The target is a DUF551 domain-containing protein from Enterobacteriaceae.

Target sequence: MHRGFAHSFLDKQEVVMSNNQLTDERIAEFISGITQYARVYPGTDNGNPFPPSEILAAFVELQERRKNDGWIDFNESAPDKLTPVLVMYSGGEMWAAIWSGEYWDDGLDSDEVRNITHWRPMPPMPDQE

Starting nanobody, numbered sequentially like the target: QVQLVESGGGLVQPGGSLRLSCVDSRSSFNVFLSNWYRQAPGKERELVAALFRNGRTYYADSVKGRFTISRDNAKNTVYLQMRDLKPEDTAVYYCNLIFIDDPLNSPWGQGTQVTVSS

Folding the sequences together gives this model.
Amino acid sequence: MHRGFAHSFLDKQEVVMSNNQLTDERIAEFISGITQYARVYPGTDNGNPFPPSEILAAFVELQERRKNDGWIDFNESAPDKLTPVLVMYSGGEMWAAIWSGEYWDDGLDSDEVRNITHWRPMPPMPDQE
Amino acid sequence: QVQLVESGGGLVQPGGSLRLSCVDSRSSFNVFLSNWYRQAPGKERELVAALFRNGRTYYADSVKGRFTISRDNAKNTVYLQMRDLKPEDTAVYYCNLIFIDDPLNSPWGQGTQVTVSS
């Protein structure tokens, strides 16, 4: 049973940007808070030069773009051979596969491996103390 | 929260054998890909062996013919049988499992030390 979908992209790594960019967690908090505010106070868009619905849309778009960050186009770079990686099929499903150096092996019993367009490294080990 | 427990490491003489174990606390029928990695001091982590659910295996060139990966589904355990050990096999060995229904939830173990020395 395959369960590739967007929130499975959440990277446990924290990216710290030097120009005060928001963290993924903070973006999610803004989305949640603005969504709740709009539900409680409908009509706040009227005559507002900064409508909450447009601000929400901007944060949702930012979140979606960051979820795609970290995927590597296979046509531009291949993973090290014999290294398990996460893959994206051309239809948008995620899976795991091994690049042999010549072909993908996604561990399924089909005669053909579905077209893989992108890959990324497996999630890193959690920090240990 | 899934936790893997590796065991079976230790100190062994060159030419010796060890069998590493990795116990999976979940019901294991949904494990799709089982991996063993190792990391020696000052080196990057490298794949040692991989086993797909369909039985297909992959090994690093440095261990082919000496190491065998296997899985016992009744015991929820992945093994790495290591034979003809060499000082170059000295490393911390890590287990990593990928599940069919949640490939991004790919737990790691804490590691088990293997030391090959006279």

All structures and effects on binding described here come from computation, and none has been measured.

L104V, in the nanobody's CDR3, is predicted to be harmless, leaving binding about where it was. The leucine lies against the target's L86 and M94, while the shorter valine keeps only M94. The contact with L86 seems dispensable here, but nothing is gained by dropping it, and the starting design remains the running best.

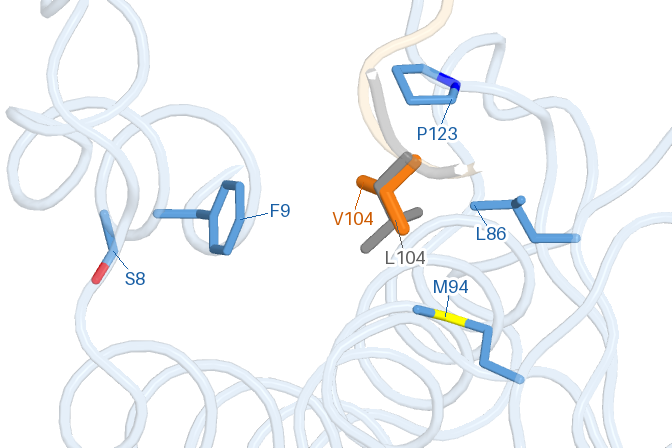
L104V near the target's L86, M94 and P123, with the old side chain in gray, the new one in orange and target residues in blue. Dashes in these pictures mark polar contacts in a single prediction; only those that persist from model to model count as bonds in the text.

I98V, also in CDR3, is predicted to improve binding. The isoleucine touches the target's A96 and M122, and the valine retains just M122. A lost contact does not explain a gain, though a branched hydrophobic side chain one carbon smaller may sit more comfortably against this surface. I98V joins the running best.

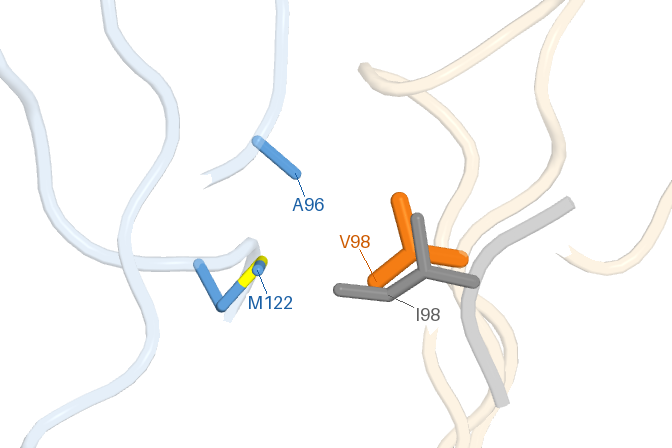
I98V beside the target's A96 and M122.

A50F, in CDR2, gives a poorer predicted binder. The alanine only grazes the target's I98, whereas the phenylalanine presses against both I98 and P84. Elsewhere, the nanobody's F32 trades the target's L108 for A96, which suggests that making room for the ring disturbs the fit. The alanine stays.

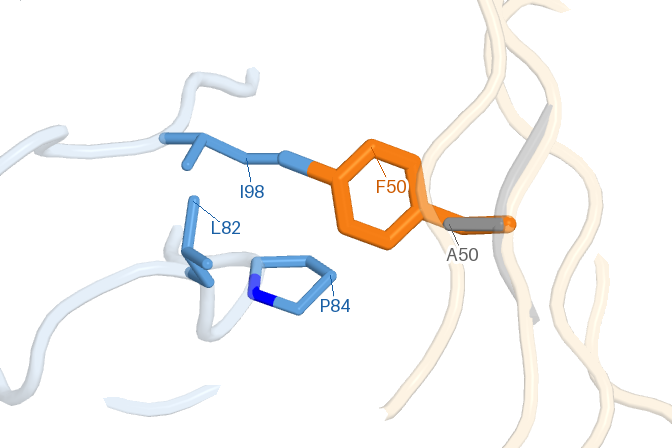
A50F with the target's L82, P84 and I98, with the old binder overlaid on the new pose.

In CDR1, L33F is predicted to impair binding severely. The leucine makes light contact with the target's P84, but with phenylalanine there is no reliable model of the complex, and so no new contacts to interpret. The ring may be too bulky for this spot. The running best is unchanged.

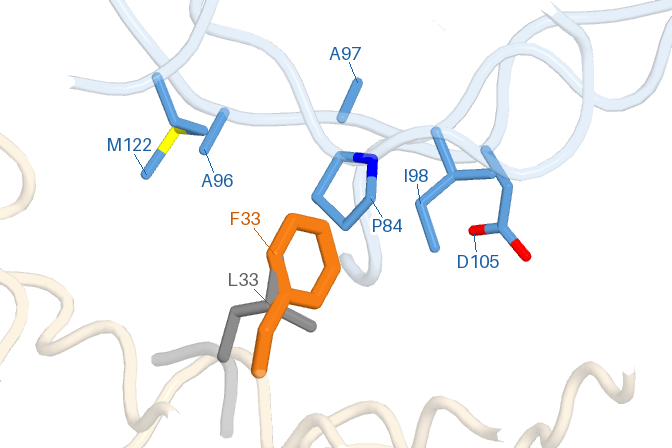
L33F and the target's P84, A96, I98 and M122.

The pair N54R/P103W is predicted to be very harmful. In the running best, N54 of CDR2 hydrogen bonds to the target's D109 and the backbone of G107, and P103 of CDR3 brushes the target's L86. The variant has no dependable binding pose. Both replacements are much larger than the originals, but either or both could be responsible, and neither is kept.

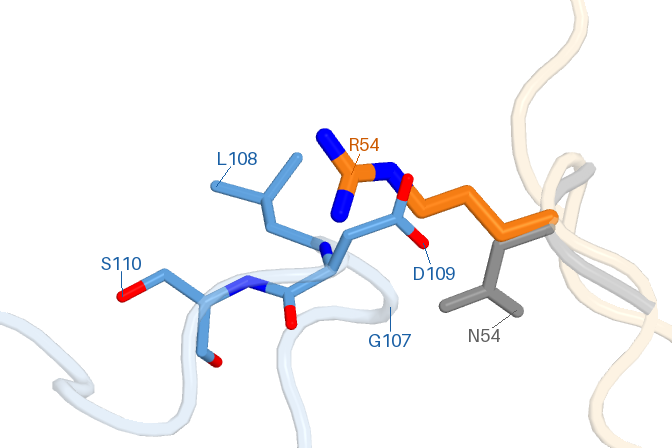
N54R near the target's G107, L108 and D109, with the variant overlaid on the earlier design's pose.

Y58D, in CDR2, makes a far poorer predicted binder. The tyrosine rests against the target's L82, I98 and D105 and hydrogen bonds to D105. With aspartate, no trustworthy pose emerges. The mutation removes a broad aromatic surface and would put a negative charge near the acidic D105, both plausible causes. The tyrosine is retained.

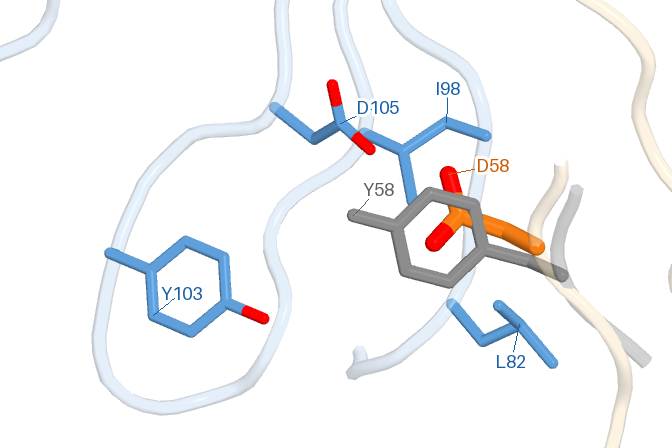
Y58D with the target's L82, I98, Y103 and D105.

Together, F32L/T57A are predicted to be helpful. In CDR1, F32 spans the target's W95 and the loop residues D106, G107 and L108, while the leucine keeps to the strand at W95 and A96. Position 57, in CDR2, has no consistent contact before or after. The nanobody's F52 also gains the target's A97 and its N54 nestles against G107, although its L104 loses L86.

A smaller residue at 32 may let CDR2 settle against the target, but the effects of the two mutations cannot be separated. Both enter the running best.

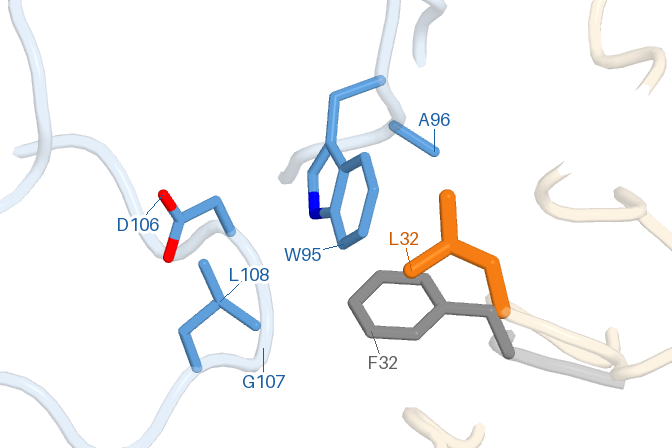
F32L beside the target's W95, A96 and D106 to L108.

N54S is predicted to impair binding. The asparagine in CDR2 lies against the target's G107 and hydrogen bonds to its backbone and to D109. Serine loses these bonds and only skims the two residues. It is still polar, but probably too short to bridge the loop as the amide does, so N54 stays.

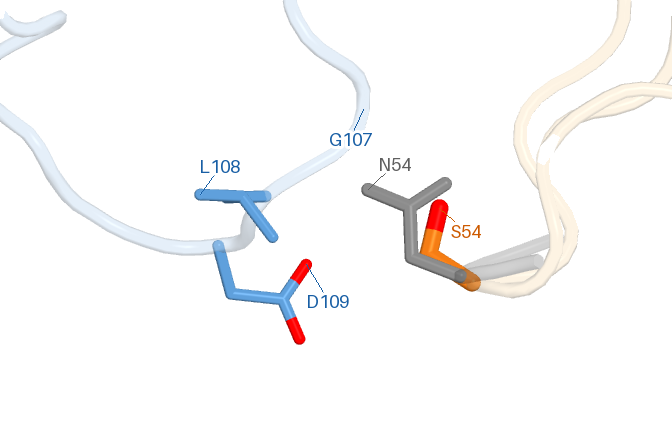
N54S at the target's G107, L108 and D109.

With Y58T, the nanobody is a much poorer predicted binder. Of the tyrosine's contacts with the target's L82, I98 and D105, threonine preserves only a faint touch on I98, and the hydrogen bond is gone. A hydroxyl seems of little use without the ring that carries it out to D105 and covers the hydrophobic neighbors. The mutation is dropped.

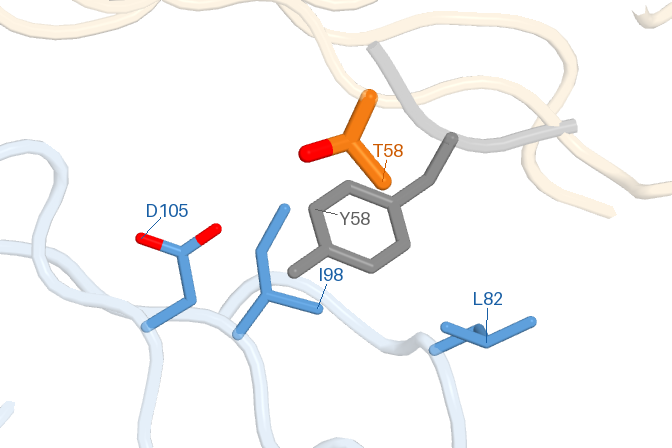
Y58T and the target's L82, I98 and D105.

L32Q leaves predicted binding essentially unchanged. Like the leucine, the glutamine sits against the target's W95 and A96, and it adds a hydrogen bond to the backbone of A96. The nanobody's L104 also regains the target's L86. The new bond may only repay the cost of taking an amide out of water, and the running best keeps its leucine.

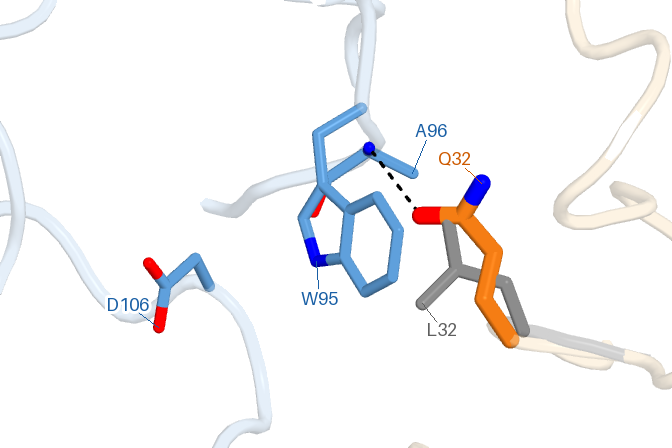
L32Q with the target's W95, A96 and D106.

I100V, in CDR3, is predicted to be harmless but no help. The isoleucine leans on the target's W95, while the valine has no lasting contact with the target. This suggests that the isoleucine's contact contributes little. The running best stays as it is.

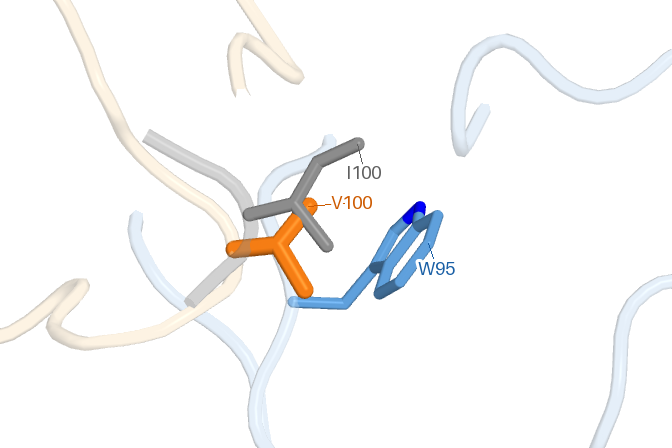
I100V next to the target's W95.

P103G is predicted to do considerable harm. The proline in CDR3 only grazes the target's L86, M94 and P123. Glycine still grazes L86 and P123, and the nanobody's L104 picks up L86. Such small shifts do not account for so large a loss. One possibility is that glycine, with no side chain and a very flexible backbone, leaves CDR3 less able to hold its shape. It is not carried forward.

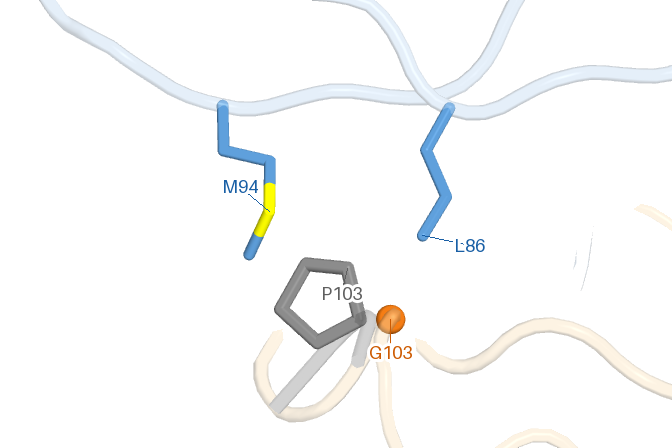
P103G near the target's L86 and M94.

I100Q yields a better predicted binder. The glutamine lies against the target's W95, as the isoleucine does, with no new hydrogen bond to the target. The contact changes come elsewhere: the nanobody's R53 now reaches W95, and its V98 reaches A96. A flexible, polar side chain may let its neighbors close in on this strand, something that simply shortening the isoleucine does not achieve. I100Q becomes part of the running best.

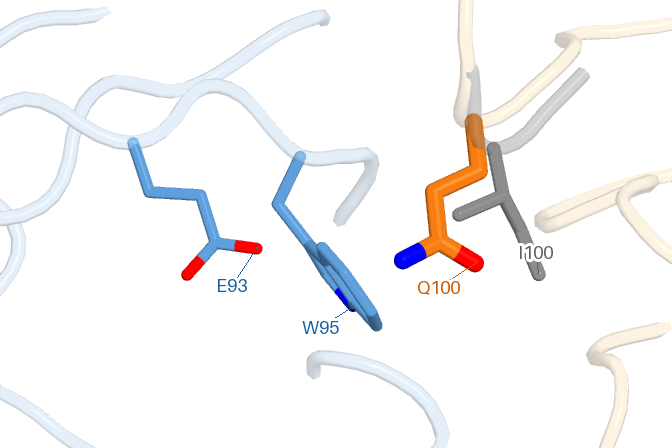
I100Q with the target's E93 and W95.

S106Y, in CDR3, is predicted to impair binding sharply. The serine sits against the target's P123, and the tyrosine extends that contact to L86 and M122. Despite touching more of the target, the ring may crowd an area that the nanobody's V98 already uses to reach M122. The serine is kept.

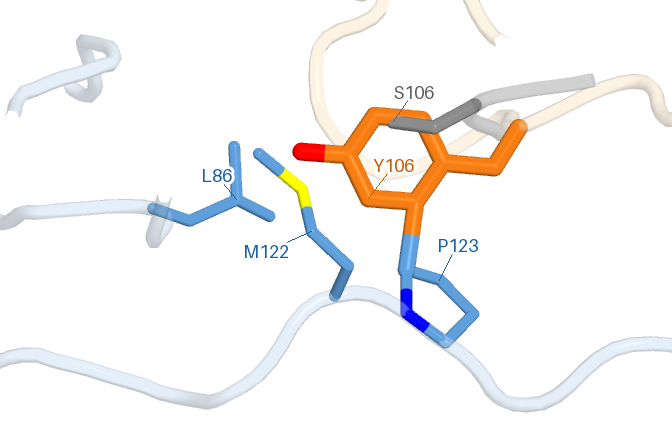
S106Y among the target's L86, M122 and P123.

Y58T, now on a running best that includes I100Q, is predicted to be harmful, though less so than before. The threonine only brushes the target's L82 and I98 and loses D105 altogether. The nanobody's Y37 gains the target's P84, its P103 and L104 gain L86, and its F52 loses A97. These shifts may soften the loss of the tyrosine, but they do not make up for it, and Y58 remains.

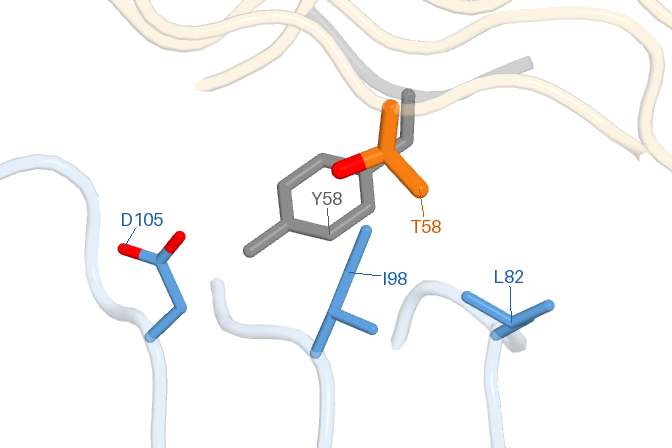
Y58T beside the target's L82, I98 and D105.

R56F, in CDR2, produces a far poorer predicted binder. The arginine lies along the target's D105 and forms a salt bridge with it, whereas the phenylalanine hardly reaches that residue. An uncharged ring cannot pair with a carboxylate, which probably explains the loss. The running best keeps R56.

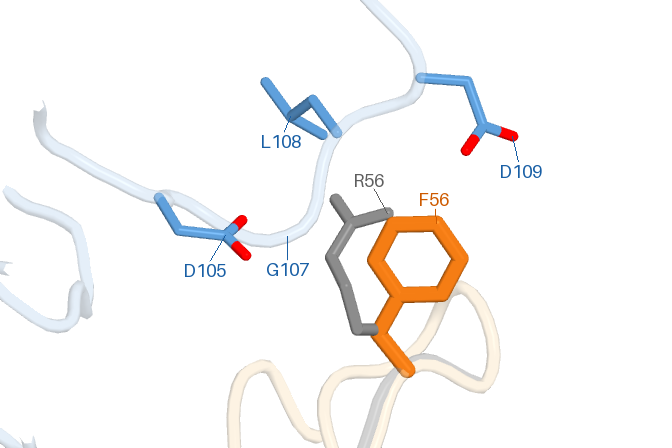
R56F with the target's D105 and G107 to D109.

P103V is predicted to improve binding. In the running best, the proline contacts the target's M94, while the valine covers L86, M94 and W95. Next door, the nanobody's L104 gains the target's W71. Valine likely suits this hydrophobic patch, and its branched side chain restrains the backbone in a way that glycine cannot. The mutation is carried forward.

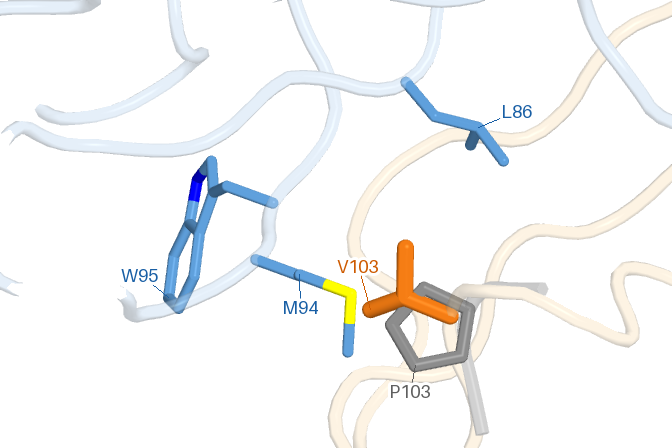
P103V against the target's L86, M94 and W95.

L33F, on the running best with V103, is predicted to impair binding, less severely than it did earlier. This time the complex can be interpreted: the leucine touches the target's P84 and A96, and the phenylalanine adds I98 and M122. The extra contacts do not explain the loss, but both outcomes fit a site that accommodates leucine better than a rigid ring. L33 stays.

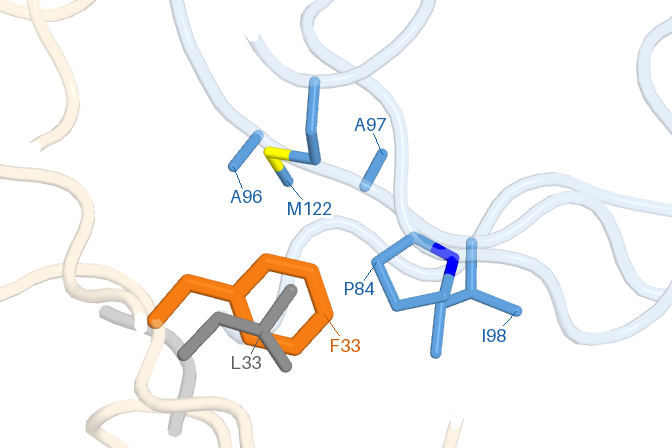
L33F with the target's P84, A96, I98 and M122.

The best design overall carries F32L/T57A/I98V/I100Q/P103V. It is a far better predicted binder than the starting nanobody, and its interface is modelled with confidence.

Final sequence: QVQLVESGGGLVQPGGSLRLSCVDSRSSFNVLLSNWYRQAPGKERELVAALFRNGRAYYADSVKGRFTISRDNAKNTVYLQMRDLKPEDTAVYYCNLVFQDDVLNSPWGQGTQVTVSS

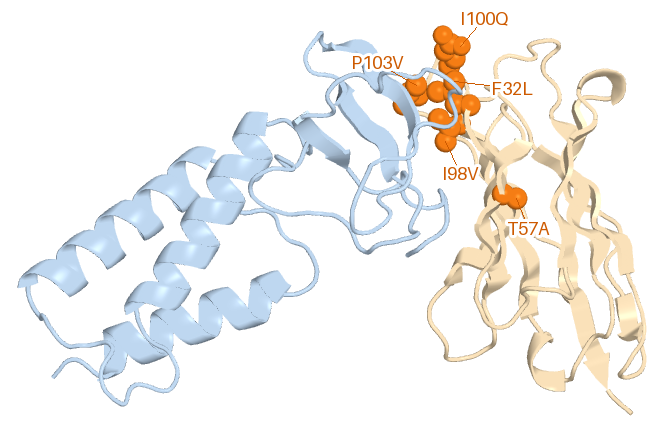
The final complex, with the target in pale blue, the nanobody in pale orange and the side chains that differ from the start as orange spheres.

Against this target, the predictions favor a CDR2 that matches the acidic loop from D105 to D109. That means a positive charge at nanobody position 56 to pair with D105, an amide at 54 to hydrogen bond with D109 and the G107 backbone, and a tyrosine at 58 to cover the target's L82 and I98 while bonding to D105. Every replacement tried at these positions lowers predicted binding. The nanobody's F52 lies against the same loop, and its framework meets the target's P84 through L47 and M125 through R45, Y94 and W108, though none of these positions was varied.

Along the target's strand from M94 to A96 and the nearby L86 and M122, the predictions favor side chains of moderate size: leucine at nanobody position 33, valine at 98 and 103, and glutamine at 100. There is some latitude at 32, where leucine and glutamine fare alike, and at 104, where valine matches leucine in the starting design.

The changes to avoid are glycine at 103, anything that breaks the polar contacts of CDR2, and aromatic rings at 33, 50 or 106. Those rings can touch more of the target and still make a poorer predicted binder, so a comfortable fit appears to matter more here than added contact.